The starting design is an antibody Fv directed at a DUF86 domain-containing protein from Coriobacteriia.

Target sequence: MNEKEADAIAQIAMYCEKIKRAQEKFFPTKDLFNEEALYRDGCAFYVQQIGEHVNDLSEGFIAAHAEIPWHQIRGFRNVIAHAYGNVDAEILWETITEDIPRLAEFCIHLQDERL

Starting design: VH: EVQLVQSGAEVKKPGASVKVSCKASGYTFTNYDMYWVRQAPGQGLEWIGEIRPSSGYTNFNEKFKSRATLTVDTSTSTAYLELSSLRSEDTAVYYCARSWLLDYWGQGTLVTVSS VL: DIQMTQSPSSLSASVGDRVTITCKASQNYNDDVAWFQQKPGKAPKGLIYSASYLYSGVPSRFSGSGSGTDFTLTISSLQPEDFATYYCQQNYLYILTFGQGTKVEIK

A model of the two together, with the target as the first chain:
């Protein structure tokens, strides 16, 4: 893993942690997520930032780690960017509950192996 | 060596259900999503859905959402596709494939629906 | 919905020919486009991922290119074992879509 990729993993890990903190603060229910704009829009921003930093990972790295749904993570960035400010709350909820925890654990494990 | 071994061919009548199994070996089953794809005779590939074995999360092609059920048995590293209310156009070879990259495929299971 | 349209639907070529197959996405979704080879009676096999990257063990005569809506698979010098049907595939968000396929026959 080169220095650019290591920096990207560190940034991704940071935004995963921000999502985790948001989940803890808001008692992560789908109903509250749908009703509370600060919660939903904050998580949307964090997922978008994760998607931007995934672009700094090589495609060889992406393919070597197919346990992470990179296609979903970087594709969500495009949905936010192209939906004229509309956030698909269902897709976002699935991303932060199903994909982000796995990505967070992956990033932590990968950073620990560098030590 | 990663392997996906599927159950044998099935012959069903219209209105019945079928359950196809996909036994995984050679990797940590709960770390990778499982995809299901079918191919009618002489036709192209058609995605059915996906399942995350660690959580049971599923995602479906809307065409199949009302009739398809995806499950896993983590103790046997086996994924299952069940398709109900079968019609003649459901005659196809059904494949399981590992991860969003579809990097490993089962051998396919022919399901024939005829009166 | 995402649509992937391949062309041509079939072609005939001789061993040694350069073959190109195109795939057009209905919109500019992303560049997570893959190419698969399928021989009769067999499961598909991955050739290219992320538009241009070879799967492990795939011969270097296969190459992929493109971005946005237009993607191409090229076989630089067709071999007898390359007689197969080829599918493009896009994976965007929670939707996976295949092209309709291109059958390559040896003349």

Antibody residues are marked HC (heavy chain) or LC (light chain) and numbered sequentially along each chain; unmarked residues belong to the target. All structures and effects on binding are computed estimates, not measurements.

The Fv sits on a largely helical surface. HC Trp100 packs against Ile62, Ala66, Trp70 and His71, while LC Leu93 covers Phe76 and Val79. Salt bridges join HC Asp33 to Arg102, HC Arg52 to Asp99, and LC Asp32 to Arg74.

## Mutant 1

HC p.Asp33Glu/LC p.Tyr49Val/LC p.Asn91His alters the partner of Arg102, a framework ring lying on Glu59 and Ala63, and an amide against His71. The combination is expected to enhance affinity and becomes the running best.

HC Glu33 keeps the salt bridge, LC Val49 and LC His91 only graze the target, and LC Asn30 gains hydrogen bonds to Arg77 and Asn78. No single mutation can be credited.

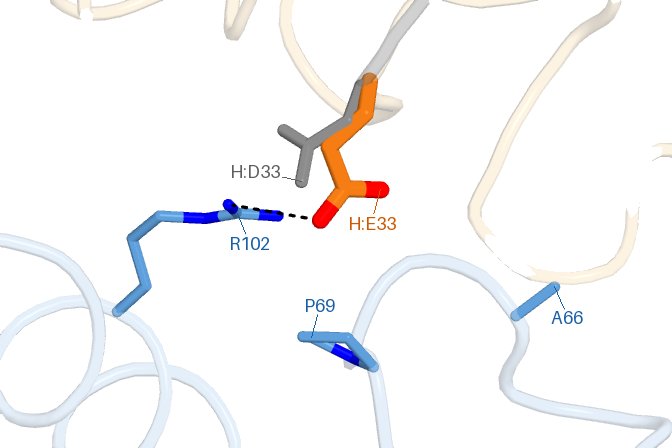
HC p.Asp33Glu near Ala66, Pro69 and Arg102, with the old side chain gray, the new one orange and target residues blue. Each close-up shows one of several predicted models, with close polar atoms joined by dashes; the text follows the consensus of the predictions, so the two can differ.

## Mutant 2

HC p.Glu33Asp/HC p.Tyr57Arg restores the shorter acid opposite Arg102 and replaces a CDR-H2 tyrosine that hydrogen-bonds to Glu94 and rests on Glu98. This better predicted binder is carried forward.

HC Asp33 retains its bridge, HC Arg57 forms one with Glu94, and HC Asn59 gains a hydrogen bond to Glu94. Positive charge plausibly suits this acidic patch, although the reversion may contribute.

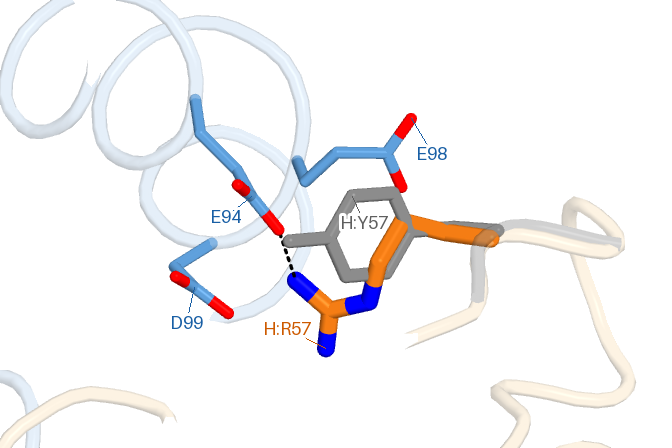
HC p.Tyr57Arg beside Glu94, Glu98 and Asp99.

## Mutant 3

HC p.Tyr32Leu/HC p.Tyr35Trp/HC p.Asp103Pro changes a ring packed on Ala66 and Glu67, a tyrosine skimming His71 and Gln72, and an aspartate skimming Ala66. Together they are predicted to impair binding severely and are discarded.

No reliable pose emerges, so contacts cannot explain the result. Proline might distort CDR-H3, or tryptophan might crowd its neighbors.

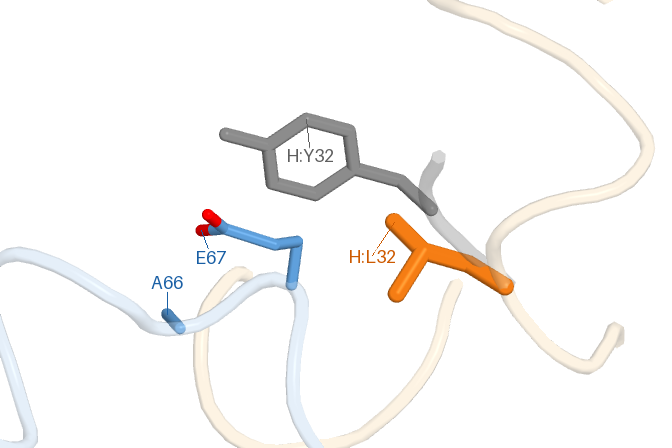
HC p.Tyr32Leu beside Ala66 and Glu67.

## Mutant 4

HC p.Asp103Gly/LC p.His91Asp/LC p.Leu93Ile involves that same aspartate, a histidine now hydrogen-bonded to His71, and a leucine covering Gly75, Phe76, Val79 and Ile91. The mutant is a far poorer predicted binder and is dropped.

Again the Fv cannot be placed with confidence. Added loop flexibility, a partly buried charge and altered branching are all possible causes.

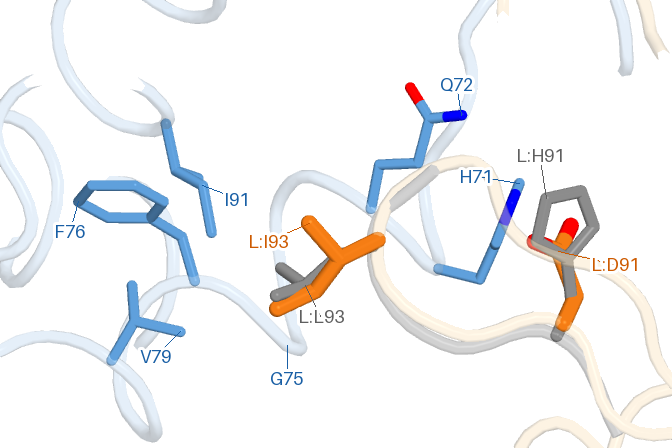
LC p.His91Asp/LC p.Leu93Ile laid onto the earlier pose, near His71, Phe76, Val79 and Ile91.

## Mutant 5

HC p.Ser55Ile removes a CDR-H2 hydroxyl that hydrogen-bonds to Glu98. It is expected to reduce affinity, so the serine stays.

Isoleucine merely packs on Glu98, and hydrogen bonds from HC Asn59 to Glu94 and LC Tyr94 to Thr95 disappear. A nonpolar group is probably a poor substitute beside a carboxylate.

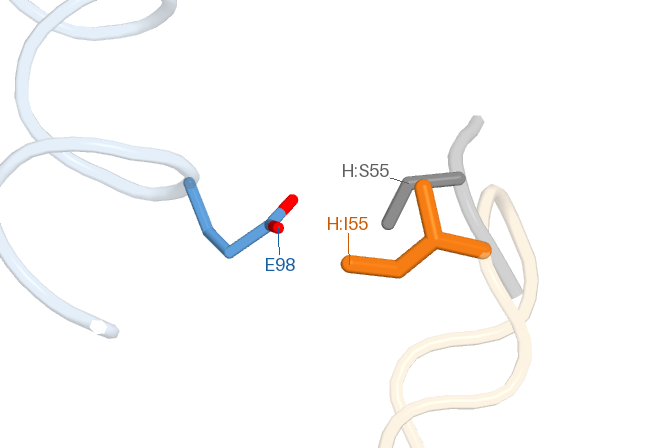
HC p.Ser55Ile next to Glu98.

## Mutant 6

HC p.Asn31Tyr enlarges a CDR-H1 residue that only brushes Glu67 and Arg102. Predicted binding is essentially unchanged, and the running best stands.

Tyrosine brushes the same pair, suggesting that bulk at this edge finds little to grip.

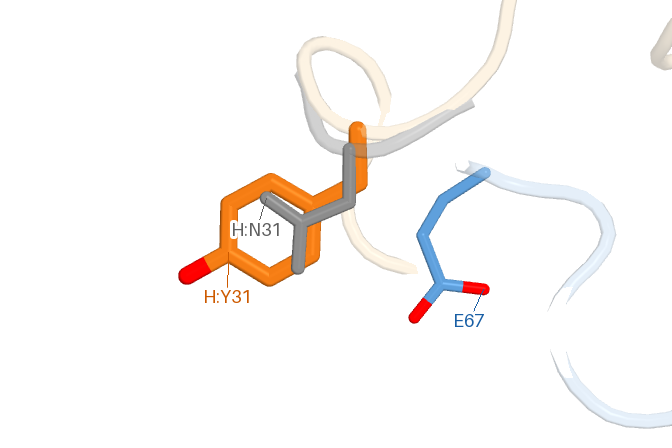
HC p.Asn31Tyr near Glu67.

## Mutant 7

HC p.Asp33Gly/LC p.Asp32Glu changes the acids paired with Arg102 and Arg74, respectively. The pair is predicted to destabilize the complex and is not kept.

LC Glu32 preserves its bridge and its packing on His71. HC Gly33 makes no stable contact, and HC Arg52 leaves Arg102. The lost salt bridge is the likelier cause, though it is not tested alone.

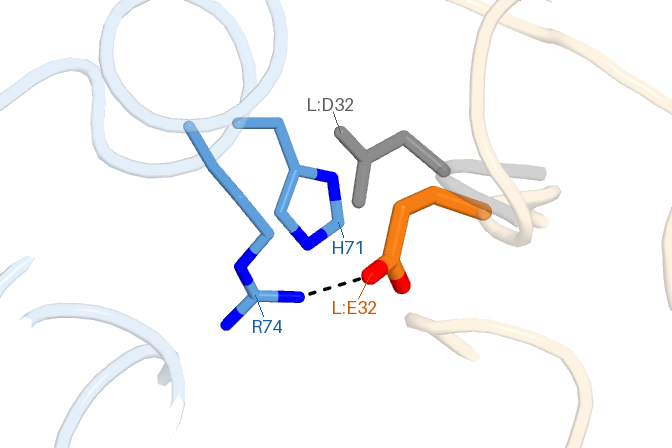
LC p.Asp32Glu with His71 and Arg74.

## Mutant 8

LC p.Ser50Tyr/LC p.Tyr53Trp enlarges two CDR-L2 residues: a serine hydrogen-bonded to Glu59 and a tyrosine lying across Glu59, Gly60 and Ala63. These mutations are predicted to diminish binding and are set aside.

LC Trp53 covers the same residues, while LC Tyr50 packs on Glu59, Ile62 and Arg74 without the hydrogen bond. Extra bulk apparently does not repay the lost polar contact.

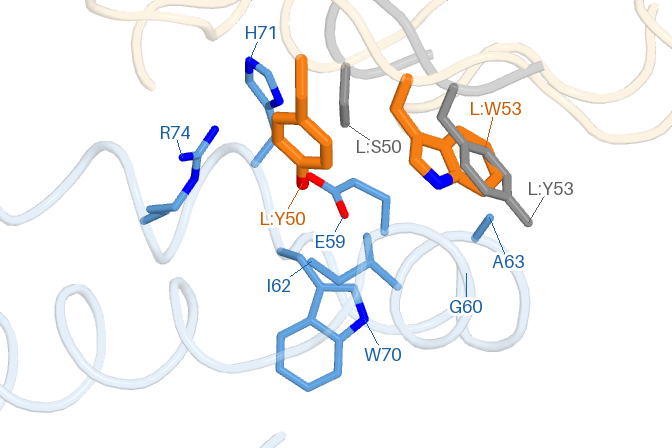
LC p.Ser50Tyr/LC p.Tyr53Trp near Glu59, Gly60, Ile62, Ala63 and Arg74.

## Mutant 9

LC p.His91Phe replaces the CDR-L3 imidazole that packs on and hydrogen-bonds to His71. The change is predicted to improve binding, giving a new running best.

Phenylalanine keeps only the packing. Meanwhile, LC Tyr29 gains contact with Gly75 and hydrogen bonds to Gly75 and Asn78. A nonpolar ring may fit better against His71 and help CDR-L1 settle onto the helix.

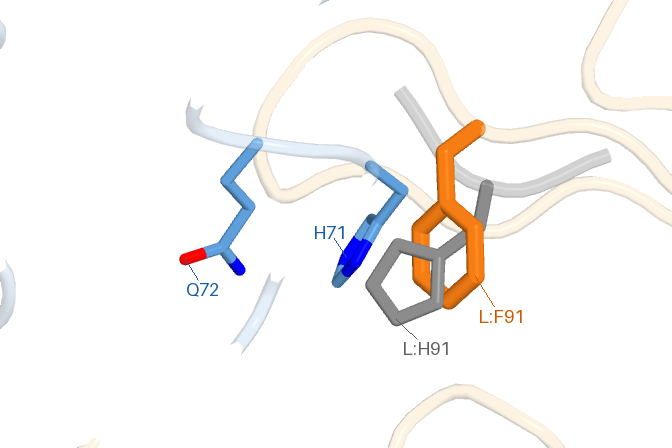
LC p.His91Phe beside His71 and Gln72.

## Mutant 10

LC p.Tyr29Leu/LC p.Leu93Met alters the tyrosine now engaging Gly75, Asn78 and Val79, and the leucine on Phe76, Val79 and Ile91. A large drop in affinity is expected, and neither mutation is retained.

LC Leu29 has no lasting contact, LC Met93 shifts toward His71 and Gly75, and LC Asp31 approaches the like-charged Glu59. Either mutation could be responsible.

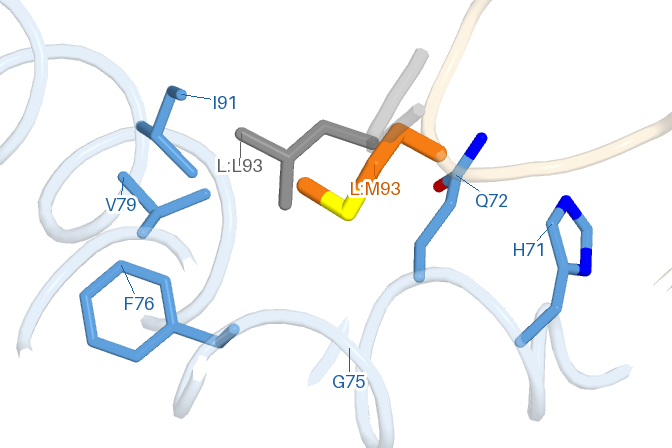
LC p.Leu93Met among His71, Gly75, Phe76, Val79 and Ile91.

## Mutant 11

LC p.Tyr29Leu alone tests the ring on Gly75, Asn78 and Val79. It is predicted to destabilize the complex greatly, so tyrosine remains.

Leucine again fails to engage, and even the distant HC Arg57 trades Glu94 for Asp99. This mutation could account for the previous loss; the tyrosine's reach and hydroxyl probably help hold the whole pose.

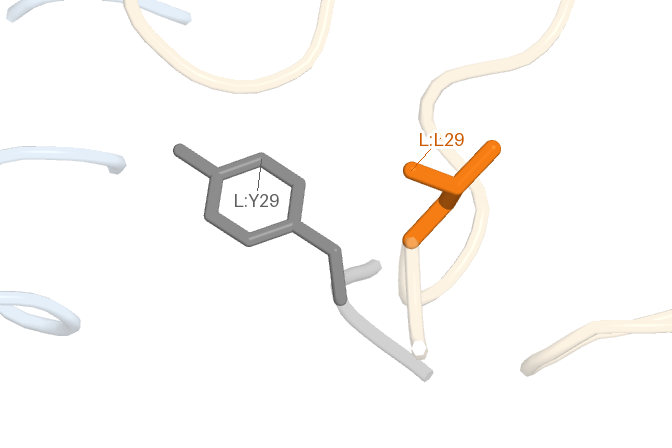
LC p.Tyr29Leu with the old binder laid onto the new pose, and no target residue close enough to draw.

## Mutant 12

HC p.Tyr35Met/HC p.Leu101Ile changes the tyrosine skimming His71 and Gln72 and a CDR-H3 leucine on Ala63 and Ala66. The result is a poorer predicted binder, which is not pursued.

HC Met35 makes no consistent contact, HC Ile101 loses Ala63, and HC Trp100 slips off Ala66. Looser packing around these alanines may be the cause.

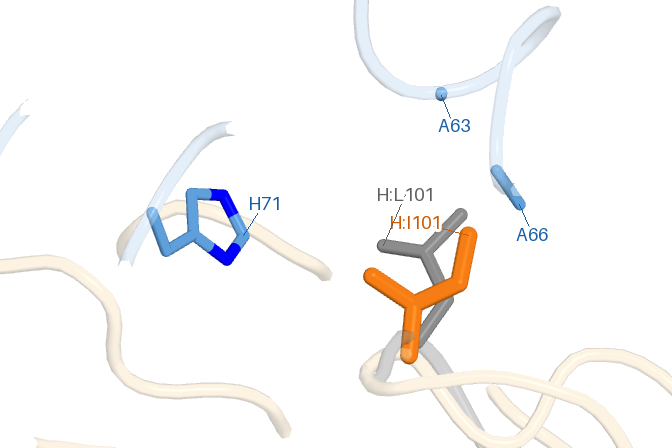
HC p.Leu101Ile near Ala63, Ala66 and His71.

## Mutant 13

LC p.Leu93Met alone changes the side chain on Phe76, Val79 and Ile91. Expected affinity stays about level, and leucine is retained.

Methionine holds Phe76 and Val79 while exchanging Ile91 for Gly75. Its flexible, nonpolar chain seems an adequate substitute, further implicating LC p.Tyr29Leu in mutant 10.

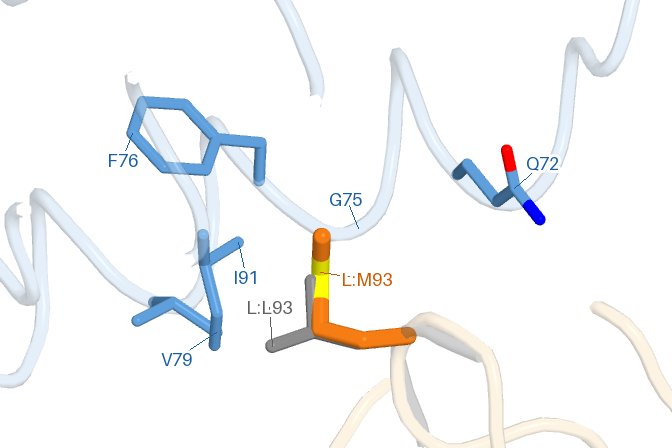
LC p.Leu93Met against Gly75, Phe76, Val79 and Ile91.

## Mutant 14

HC p.Tyr32Arg/LC p.Leu93Val replaces the ring on Ala66 and Glu67 and shortens the leucine on Phe76, Val79 and Ile91. The pair is predicted to diminish binding sharply and is abandoned.

HC Arg32 keeps its packing and adds a salt bridge to Glu67, but LC Val93 no longer reaches Phe76. An underfilled hydrophobic patch is plausible, as is a cost from losing the ring.

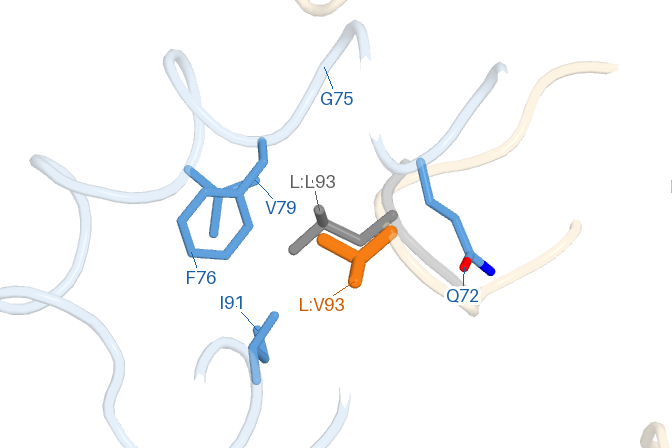
LC p.Leu93Val near Phe76, Val79 and Ile91.

## Mutant 15

HC p.Tyr32Phe removes just the hydroxyl from the ring on Ala66 and Glu67. It makes little difference to predicted binding and is not adopted.

Phenylalanine packs on both residues, so the hydroxyl appears dispensable.

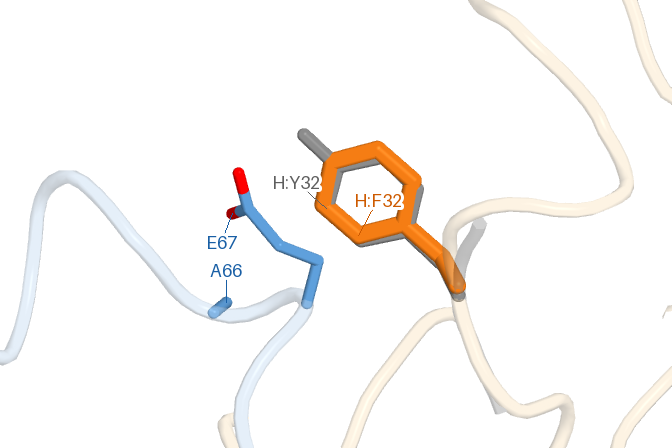
HC p.Tyr32Phe beside Ala66 and Glu67.

## What the target wants

The best design overall is mutant 9, a far better predicted binder than the start. It carries HC p.Tyr57Arg/LC p.Tyr49Val/LC p.Asn91Phe.

Final design: VH: EVQLVQSGAEVKKPGASVKVSCKASGYTFTNYDMYWVRQAPGQGLEWIGEIRPSSGRTNFNEKFKSRATLTVDTSTSTAYLELSSLRSEDTAVYYCARSWLLDYWGQGTLVTVSS VL: DIQMTQSPSSLSASVGDRVTITCKASQNYNDDVAWFQQKPGKAPKGLIVSASYLYSGVPSRFSGSGSGTDFTLTISSLQPEDFATYYCQQFYLYILTFGQGTKVEIK

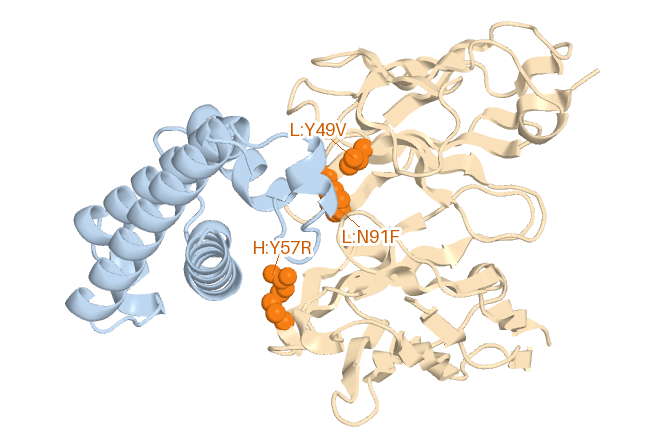
The final complex, with the target pale blue, the binder pale orange and side chains that differ from the start as orange spheres.

The predictions favor nonpolar packing at the center: phenylalanine at LC 91 against His71, leucine or methionine at LC 93 on Phe76 and Val79, and HC Leu101 over Ala63 and Ala66. HC Trp100 remains central, though it is never varied. LC Tyr29 holds the Gly75 to Val79 stretch, and either tyrosine or phenylalanine serves at HC 32.

Around this center, they favor complementary polar groups: acids at HC 33 and LC 32 for Arg102 and Arg74, arginines at HC 52 and HC 57 for the acidic patch, and serines at HC 55 and LC 50 for Glu98 and Glu59.

The clearest things to avoid are leucine at LC 29 and isoleucine at HC 55. Bulkier CDR-L2 residues, beta-branched residues at LC 93 or HC 101, nonaromatic residues at HC 32, and loss of HC Asp103 or the HC 33 acid also accompany poorer predicted binding, but only in combinations that leave the cause uncertain.